# An antibody Fv at the helical surface of a bleomycin resistance protein

The starting design was an antibody Fv whose heavy-chain loops lay across two helical stretches of its target, a bleomycin resistance protein from the PVC group of bacteria. All structures and binding outcomes described here came from a model, and none was measured.

Target sequence: MPPRLNLVVLRSADLDVAEKFYCALGLQFDRHAHGKGPVHLASENAGQVFEIYPLGEHDAPTASARVGFVVPSVDDSYAALLAAGGKSVSPPKDSPWGRRAVVADPDGHRVELTQ

Starting design: VH: QVQLVQSGAEVKKPGSSVKVSCKASGGNFLTIILGWVRQAPGQGLEWVGSVLASVDLKNYARKFQGRVTITADKSSNIAYMELTSLRFEDTAVYYCARLKYSGLDTKTNEVFYYIDVWGQGTTVTVSS VL: QSALTQPPSASGSPGQSVTISCTGTYNDIGEYNYVSWYQQHAGKVPKLMIFEVTKRASGVPDRFSGSKSGNTASLTVSGLQAEDEADYYCSSYGSSEKVFVFGGGTKLTVL

In silico complex, binder last:
């Protein structure tokens, strides 16, 4: 049986700002910690976990990472993410892979939207 | 096929407040931007403000700043517009509206919208 | 008033063409192609007819068309029919203030 991707962790300089951005997709986060680790954001759906940890002075940033979400409407989600503090990288367009857009989150992570 | 259904007509006295509801169905309430537009008798359309329900992000027209509160209840898919310190001039039909993405100015990162779905309207009458 | 300017009325006979103008500023109309038009029959809710200056909303007949020149947007109704009698509103979105700006409306009468 091939392994399944079940966890993505990003780091953010401001968890409140990051939470508002990703909540505009309809994600919901709990704040919790594991053992003595820092308080972080966690969103779970169907065994897949998306986490956002604080970016401390000595942490490596994750801004080169790209994450993708399948959404009911690329155009609606794109507009919502921009309203919530995102910056456009690629406006909604038709492509060989369907309707697609890319928004940078407040920390510079590329968030790809498909439907 | 977003559908917007509003609460019924209201008669209010000057100085009081009114809270109009708008239930959205047939779409993803969490990504919908809902706006409010009013129309006084025999008059044109006037923007009041909007909310993005998922993050409770609000924008109010300058004329209504301080008197209007627009909220959304994600558990029920209902948006609300409350207008306080009512005056006779607030007599109008109040429409909720769905804002649809239209385009982007890539230099300023400004987003443009149009209204593609309107609620049936709620008549608010302010009289003594 | 930052409102868009429309003539208060327009009229035509069945089968004719009528054009309704919507004049604003460079910032409201001229700079961007995000003008929309709404139709409102008496006692009814507004209905989207045209968005992005020229695009027809789903189900809108092709006898409705939109255009723009300079700071003036236009809605043209060709092949005028009795059911076209309504109020017509133009609008734009002022992204810097994040508000819609509406025209004052034009009452179209079919003679």
């Amino acid at each position: 049986m091939p392994p399944r991707l079940n966890l993505v962790v990003l780091r953010s300089a401001d968890l409140d700002v990051a939470e508002k951005f990703y909540c505009a997709l309809g994600l919901q986060f709990d704040r919790h910690a594991h053992g003595k680790g820092p308080v972080h954001l966690a969103s779970e759906n169907a065994g897949q976990v998306f986490e956002i940890y604080p970016l401390g002075e000595h942490d490596a940033p994750t801004a080169s990472a790209r994450v993708g979400f399948v959404v009911p409407s690329v155009d609606d989600s794109y507009a919502a993410l921009l309203a919530a503090g995102g910056k456009s990288v690629s406006p909604p367009k038709d492509s060989p892979w369907g309707r697609r857009a890319v928004v940078a989150d407040p920390d510079g992570h590329r968030v790809e939207l498909t439907q | 096929q977003v559908q917007l259904v509003q609460s019924g007509a209201e008669v209010k006295k000057p100085g009081s407040s009114v809270k109009v509801s708008c239930k959205a169905s047939g779409g993803n309430f969490l990504t919908i931007i809902l706006g409010w537009v009013r129309q006084a008798p025999g008059q044109g359309l006037e923007w009041v403000g909007s909310v993005l329900a998922s993050v409770d992000l609000k924008n109010y027209a300058r004329k209504f700043q301080g008197r209007v509160t627009i909220t959304a209840d994600k558990s029920s898919n209902i948006a609300y517009m409350e207008l306080t310190s009512l005056r006779f001039e607030d007599t109008a039909v109040y429409y909720c509206a769905r804002l649809k993405y239209s385009g982007l100015d890539t230099k300023t990162n400004e987003v443009f919208y149009y209204i593609d779905v309107w609620g049936q309207g709620t008549t608010v009458t302010v009289s003594s | 008033q930052s409102a868009l300017t429309q003539p208060p009325s327009a009229s035509g006979s069945p089968g004719q063409s009528v054009t309704i103008s919507c004049t604003g500023t460079y910032n409201d109309i001229g700079e961007y192609n995000y003008v929309s038009w709404y139709q409102q029959h008496a006692g009814k809710v507004p209905k989207l007819m045209i968005f992005e200056v020229t695009k027809r909303a789903s189900g809108v007949p092709d006898r409705f068309s939109g255009s723009k020149s300079g700071n003036t947007a236009s809605l043209t109704v060709s092949g005028l029919q009795a059911e076209d009698e309504a109020d017509y509103y133009c609008s734009s979105y002022g992204s810097s203030e994040k508000v819609f700006v509406f025209g004052g409306g034009t009452k179209l009468t079919v003679l």

Residues are numbered sequentially along each chain. In CDR-H1, heavy Leu30 rested on target Gly26. In CDR-H2, heavy Val55 covered target Lys20, Cys23 and Ala24, while heavy Leu52 and Leu57 met target Ala80 and Ala83, respectively.

In CDR-H3, heavy Arg98 and Lys100 formed salt bridges with target Asp76, and heavy Asn109 hydrogen-bonded to the backbone of target Gly86 and Ser88. Heavy Tyr101, Val111 and Tyr113 supplied further packing. Each trial edited the best design so far, called the parent.

## The helix around target Ala79

In the first trial, with heavy p.Tyr101Trp, predicted binding suffered. The tyrosine had lain against target Asp75, Tyr78, Ala79 and Pro92, whereas the variant could not be placed with confidence. The larger indole may have fitted poorly between helix and loop. The parent was retained.

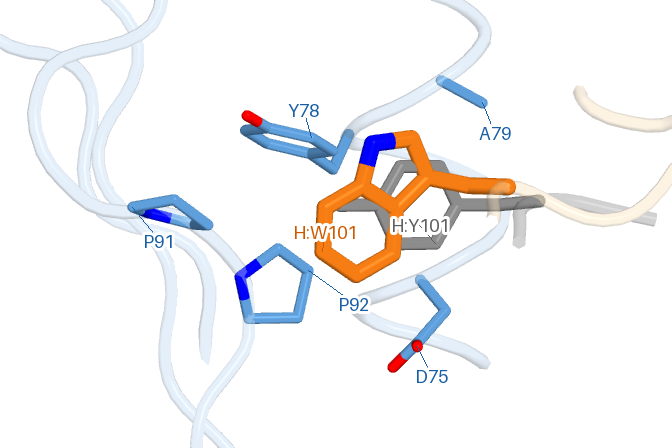
Heavy p.Tyr101Trp, with the old side chain gray, the new one orange, and target Asp75, Tyr78, Ala79, Pro91 and Pro92 blue. Only one of the repeated predictions is pictured each time, with dashes for its possible hydrogen bonds; some don't hold up in repeat predictions, and the text doesn't count them.

The variant heavy p.Leu52Phe/p.Tyr101Phe, assessed against the target, showed a loss in predicted affinity and was set aside. It had no reliable pose. A ring may have crowded target Ala80, where the leucine had rested, or the tyrosine's hydroxyl may have mattered; the trial could not separate these possibilities.

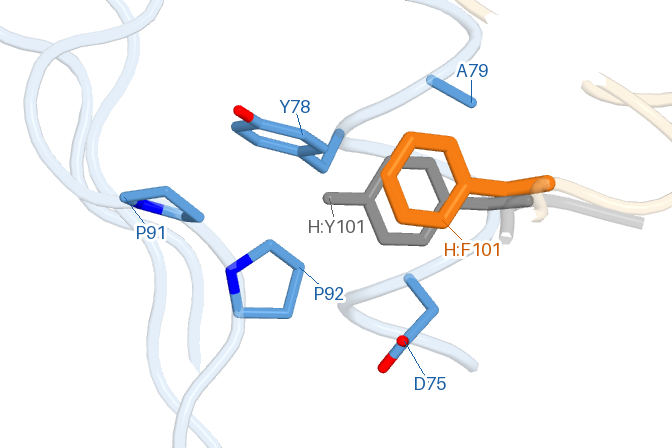
Heavy p.Tyr101Phe beside target Asp75, Tyr78, Ala79, Pro91 and Pro92.

The binder was next modified through heavy p.Arg98Val/p.Val111Leu, and its computed affinity rose. Heavy Val98 gave up the salt bridge to target Asp76 and found no lasting partner. Heavy Leu111 reached target Ala79, Leu82 and Ala83, where valine had met only Leu82. Broader hydrophobic coverage plausibly outweighed the lost ion pair, although neither edit was tested alone. Both were carried forward.

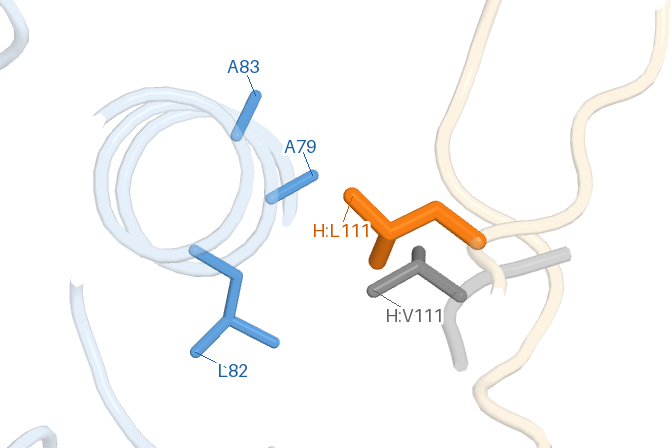
Heavy p.Val111Leu beside target Ala79, Leu82 and Ala83.

## The two helices and the loop at target Gly26

With heavy p.Val55Leu/p.Tyr101Lys, modelled binding suffered greatly, and the parent stood. The valine had packed on one target helix and the tyrosine on the other, but the variant's position was uncertain. A flexible, charged lysine would be a poor substitute for an aromatic face, though the longer leucine may have contributed.

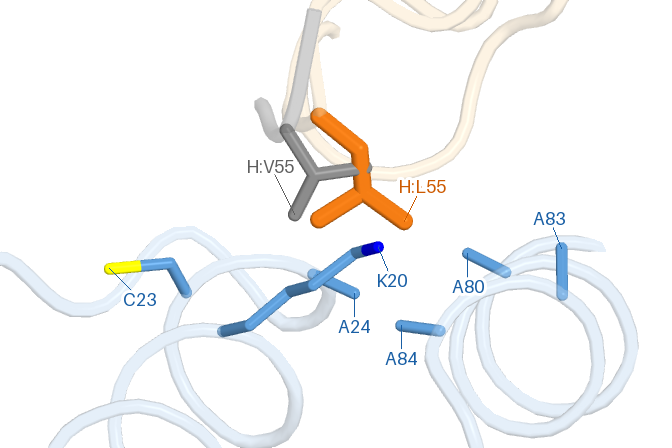
Heavy p.Val55Leu, laid onto the parent's pose, near target Lys20, Cys23, Ala24, Ala80, Ala83 and Ala84.

The variant heavy p.Asn28Phe brought a gain in predicted affinity and became the parent. The asparagine had only grazed target Pro72, while phenylalanine packed against both Pro72 and Gly26 of the target. Proline's ring and glycine's accessible backbone both suit an aromatic face, which probably explained the gain.

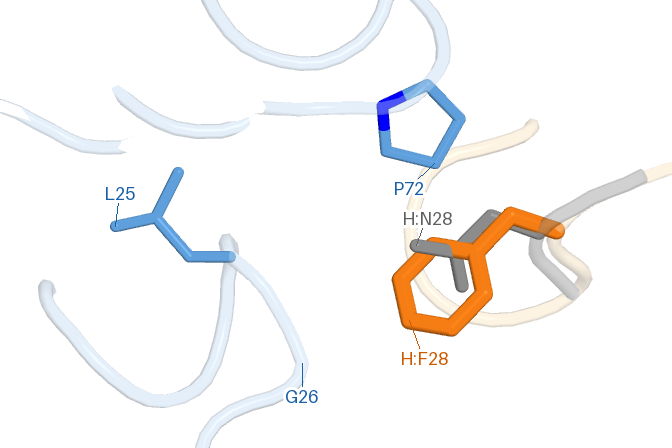
Heavy p.Asn28Phe beside target Leu25, Gly26 and Pro72.

When the binder received heavy p.Leu30His/p.Leu52Lys, its expected affinity fell steeply. The leucines had covered target Gly26 and Ala80, and no dependable arrangement emerged without them. These small residues presumably offered little to repay the burial of polar or charged groups. Both edits were dropped.

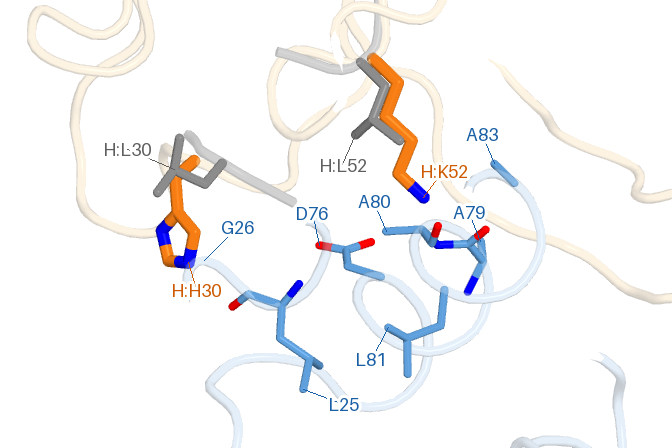
Heavy p.Leu30His/p.Leu52Lys, laid onto the parent's pose, near target residues including Leu25, Gly26, Asp76 and Ala80.

In the case of heavy p.Thr31Ser/p.Tyr101Val, predicted binding suffered badly, and the pair was discarded. In the parent, heavy Thr31 touched target Leu25 and Asp76, and heavy Tyr101 touched target Tyr78, Ala79 and Pro92. The variant could not be reliably positioned. Both edits shrank a side chain, so either could have left a gap.

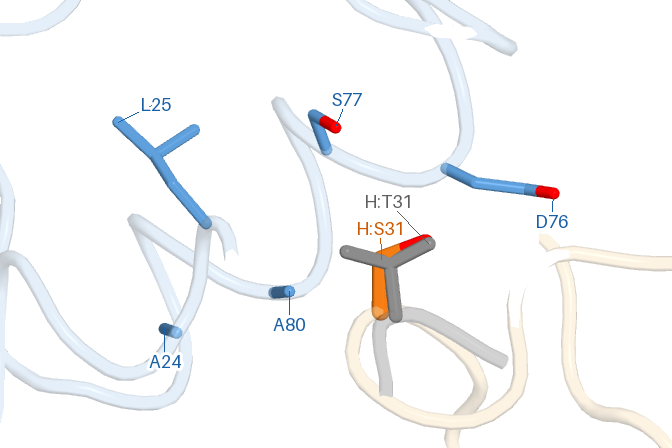
Heavy p.Thr31Ser beside target Ala24, Leu25, Asp76, Ser77 and Ala80.

## CDR-H3 and its surroundings

The variant heavy p.Thr106Glu/light p.Gly94Arg showed a gain in computed affinity, and both edits were kept. Neither original residue had steadily engaged the target. Afterwards, heavy Glu106 merely brushed target Pro91, and light Arg94, in CDR-L3, had no stable contact. The contacts did not explain this result.

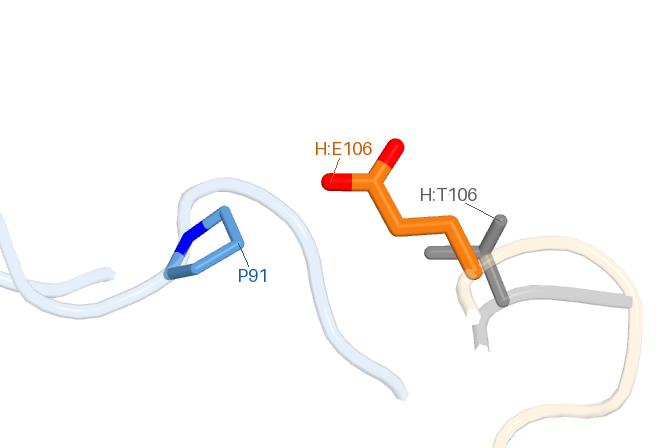
Heavy p.Thr106Glu beside target Pro91.

The next trial introduced heavy p.Tyr113Thr, and modelled affinity fell sharply, leaving the parent in place. The tyrosine had only skimmed target Ala79 in this parent, yet threonine left the pose uncertain. So light a contact hardly accounted for the loss; the ring may also have supported the shape of CDR-H3.

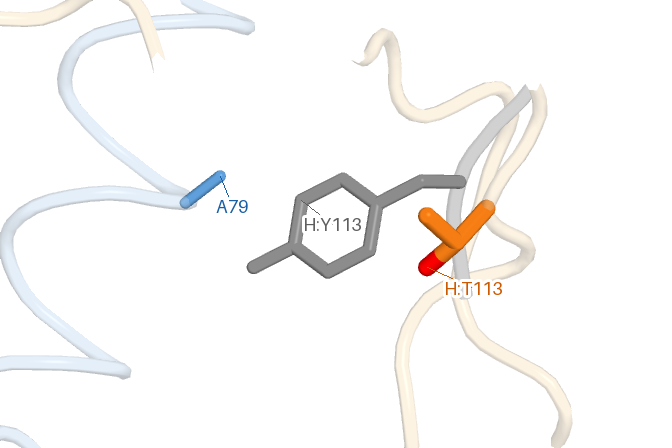
Heavy p.Tyr113Thr beside target Ala79.

As for heavy p.Phe112Tyr, predicted binding was essentially unaffected. Neither ring made lasting contact with the target, so the added hydroxyl apparently had nothing there to engage. The edit was not adopted.

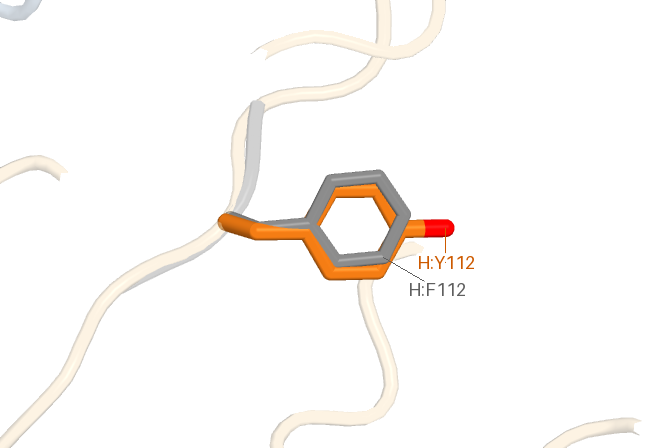
Heavy p.Phe112Tyr, with no target residue near enough to be drawn.

## The helix faces and their flanking prolines

The variant heavy p.Val55Ile gave a gain in expected affinity and became the parent. Isoleucine preserved the contacts with target Lys20, Cys23 and Ala24 and added target Ala84. One extra carbon apparently let it span both helices while keeping valine's β-branching. Leucine, which lacks that branch, had been tried here only alongside another edit, so the isomers could not be compared fairly.

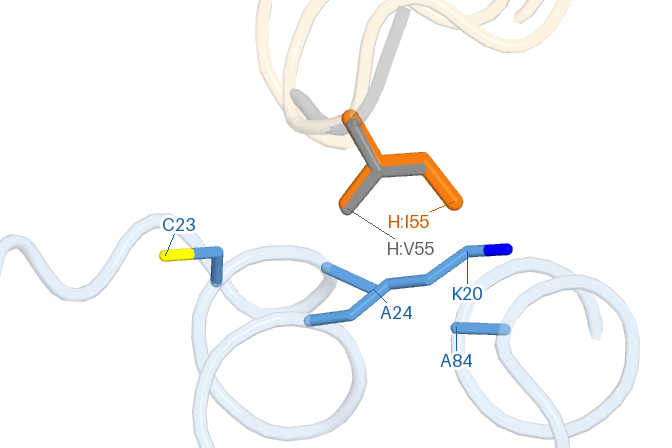
Heavy p.Val55Ile beside target Lys20, Cys23, Ala24 and Ala84.

The binder was then altered through heavy p.Leu104Val/p.Tyr113Phe, and its predicted affinity rose. Heavy Leu104 had leaned on target Leu82, whereas valine met target Tyr78 and Pro91. Heavy Phe113 settled against target Ala79, which tyrosine had scarcely reached.

Nearby, heavy Glu106 now packed against target Pro91, and heavy Asn109 gained a contact with target Leu82 and a hydrogen bond to the backbone of target Gly86. The whole loop seemed better seated, though neither edit could be credited alone. Both were carried forward.

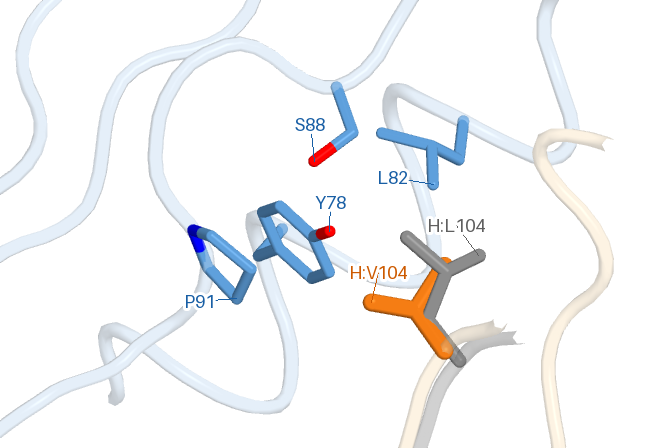
Heavy p.Leu104Val beside target Tyr78, Leu82, Ser88 and Pro91.

With heavy p.Leu52Tyr, computed binding suffered, and leucine was retained. Tyrosine kept the contact with target Ala80 and added target Ala83, so the contacts alone did not explain the decline. A rigid ring may have suited this site less than an aliphatic chain, consistent with the earlier paired trial of phenylalanine.

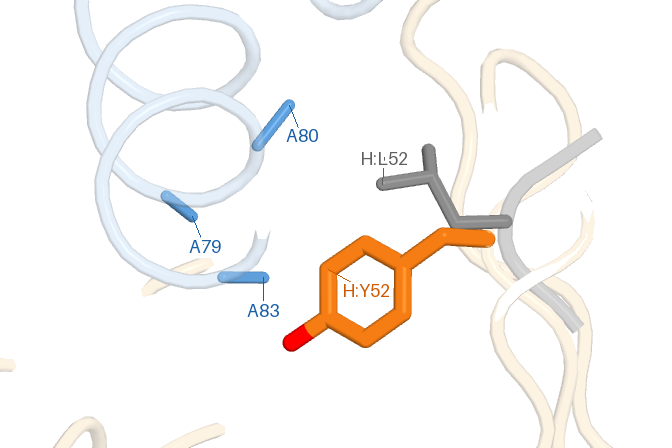
Heavy p.Leu52Tyr beside target Ala79, Ala80 and Ala83.

The variant heavy p.Phe28Asn/p.Asp105Asn showed no clear change in predicted affinity, and the parent stood. Heavy Asn28 lost target Gly26 and only grazed target Pro72, while heavy position 105 had no steady contact before or after. Heavy Thr31 also parted from target Asp76, and heavy Leu111 from target Tyr78. These losses left the even outcome unexplained: removing the aspartate's charge may have compensated, or the phenylalanine may have mattered less in this parent.

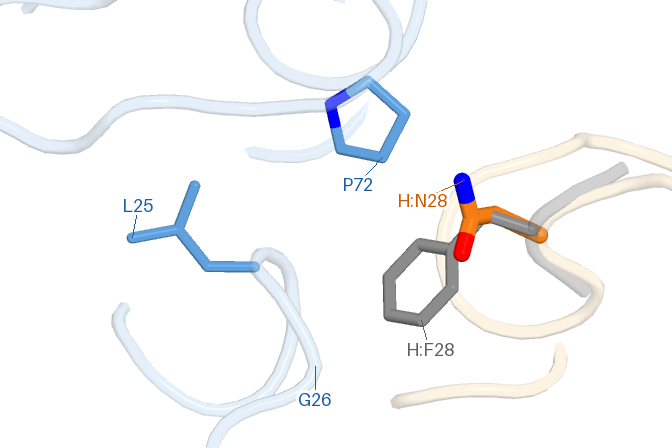
Heavy p.Phe28Asn beside target Leu25, Gly26 and Pro72.

## The interface as a whole

The best design emerged from the twelfth trial and carried heavy p.Asn28Phe/p.Val55Ile/p.Arg98Val/p.Leu104Val/p.Thr106Glu/p.Val111Leu/p.Tyr113Phe with light p.Gly94Arg. It was predicted to bind far better than the starting design, through a confidently modelled interface.

Final design: VH: QVQLVQSGAEVKKPGSSVKVSCKASGGFFLTIILGWVRQAPGQGLEWVGSVLASIDLKNYARKFQGRVTITADKSSNIAYMELTSLRFEDTAVYYCAVLKYSGVDEKTNELFFYIDVWGQGTTVTVSS VL: QSALTQPPSASGSPGQSVTISCTGTYNDIGEYNYVSWYQQHAGKVPKLMIFEVTKRASGVPDRFSGSKSGNTASLTVSGLQAEDEADYYCSSYRSSEKVFVFGGGTKLTVL

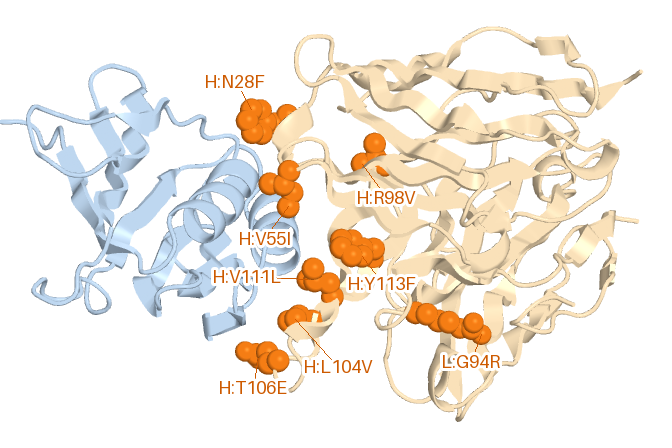
The final complex, with the target pale blue, the binder pale orange, and side chains that differ from the start as orange spheres.

The predictions favored a closely fitted, largely hydrophobic heavy-chain surface over the target's alanine-rich helices. Aliphatic side chains served at heavy Leu30, Leu52, Ile55, Val104 and Leu111, and aromatic rings at heavy Tyr101, Phe113 and, less certainly, Phe28. Two polar anchors, never edited, accompanied them: heavy Lys100 at target Asp76, and heavy Asn109 at the backbone of target Gly86 and Ser88.

The predictions disfavored every variant that replaced heavy Tyr101, as well as those with a ring at heavy position 52, threonine at heavy position 113, or polar residues at heavy positions 30 and 52 together. Much of that evidence came from paired edits. Among single edits, predicted gains came from nonpolar side chains that reached adjacent target surface, although added contact did not by itself ensure a gain.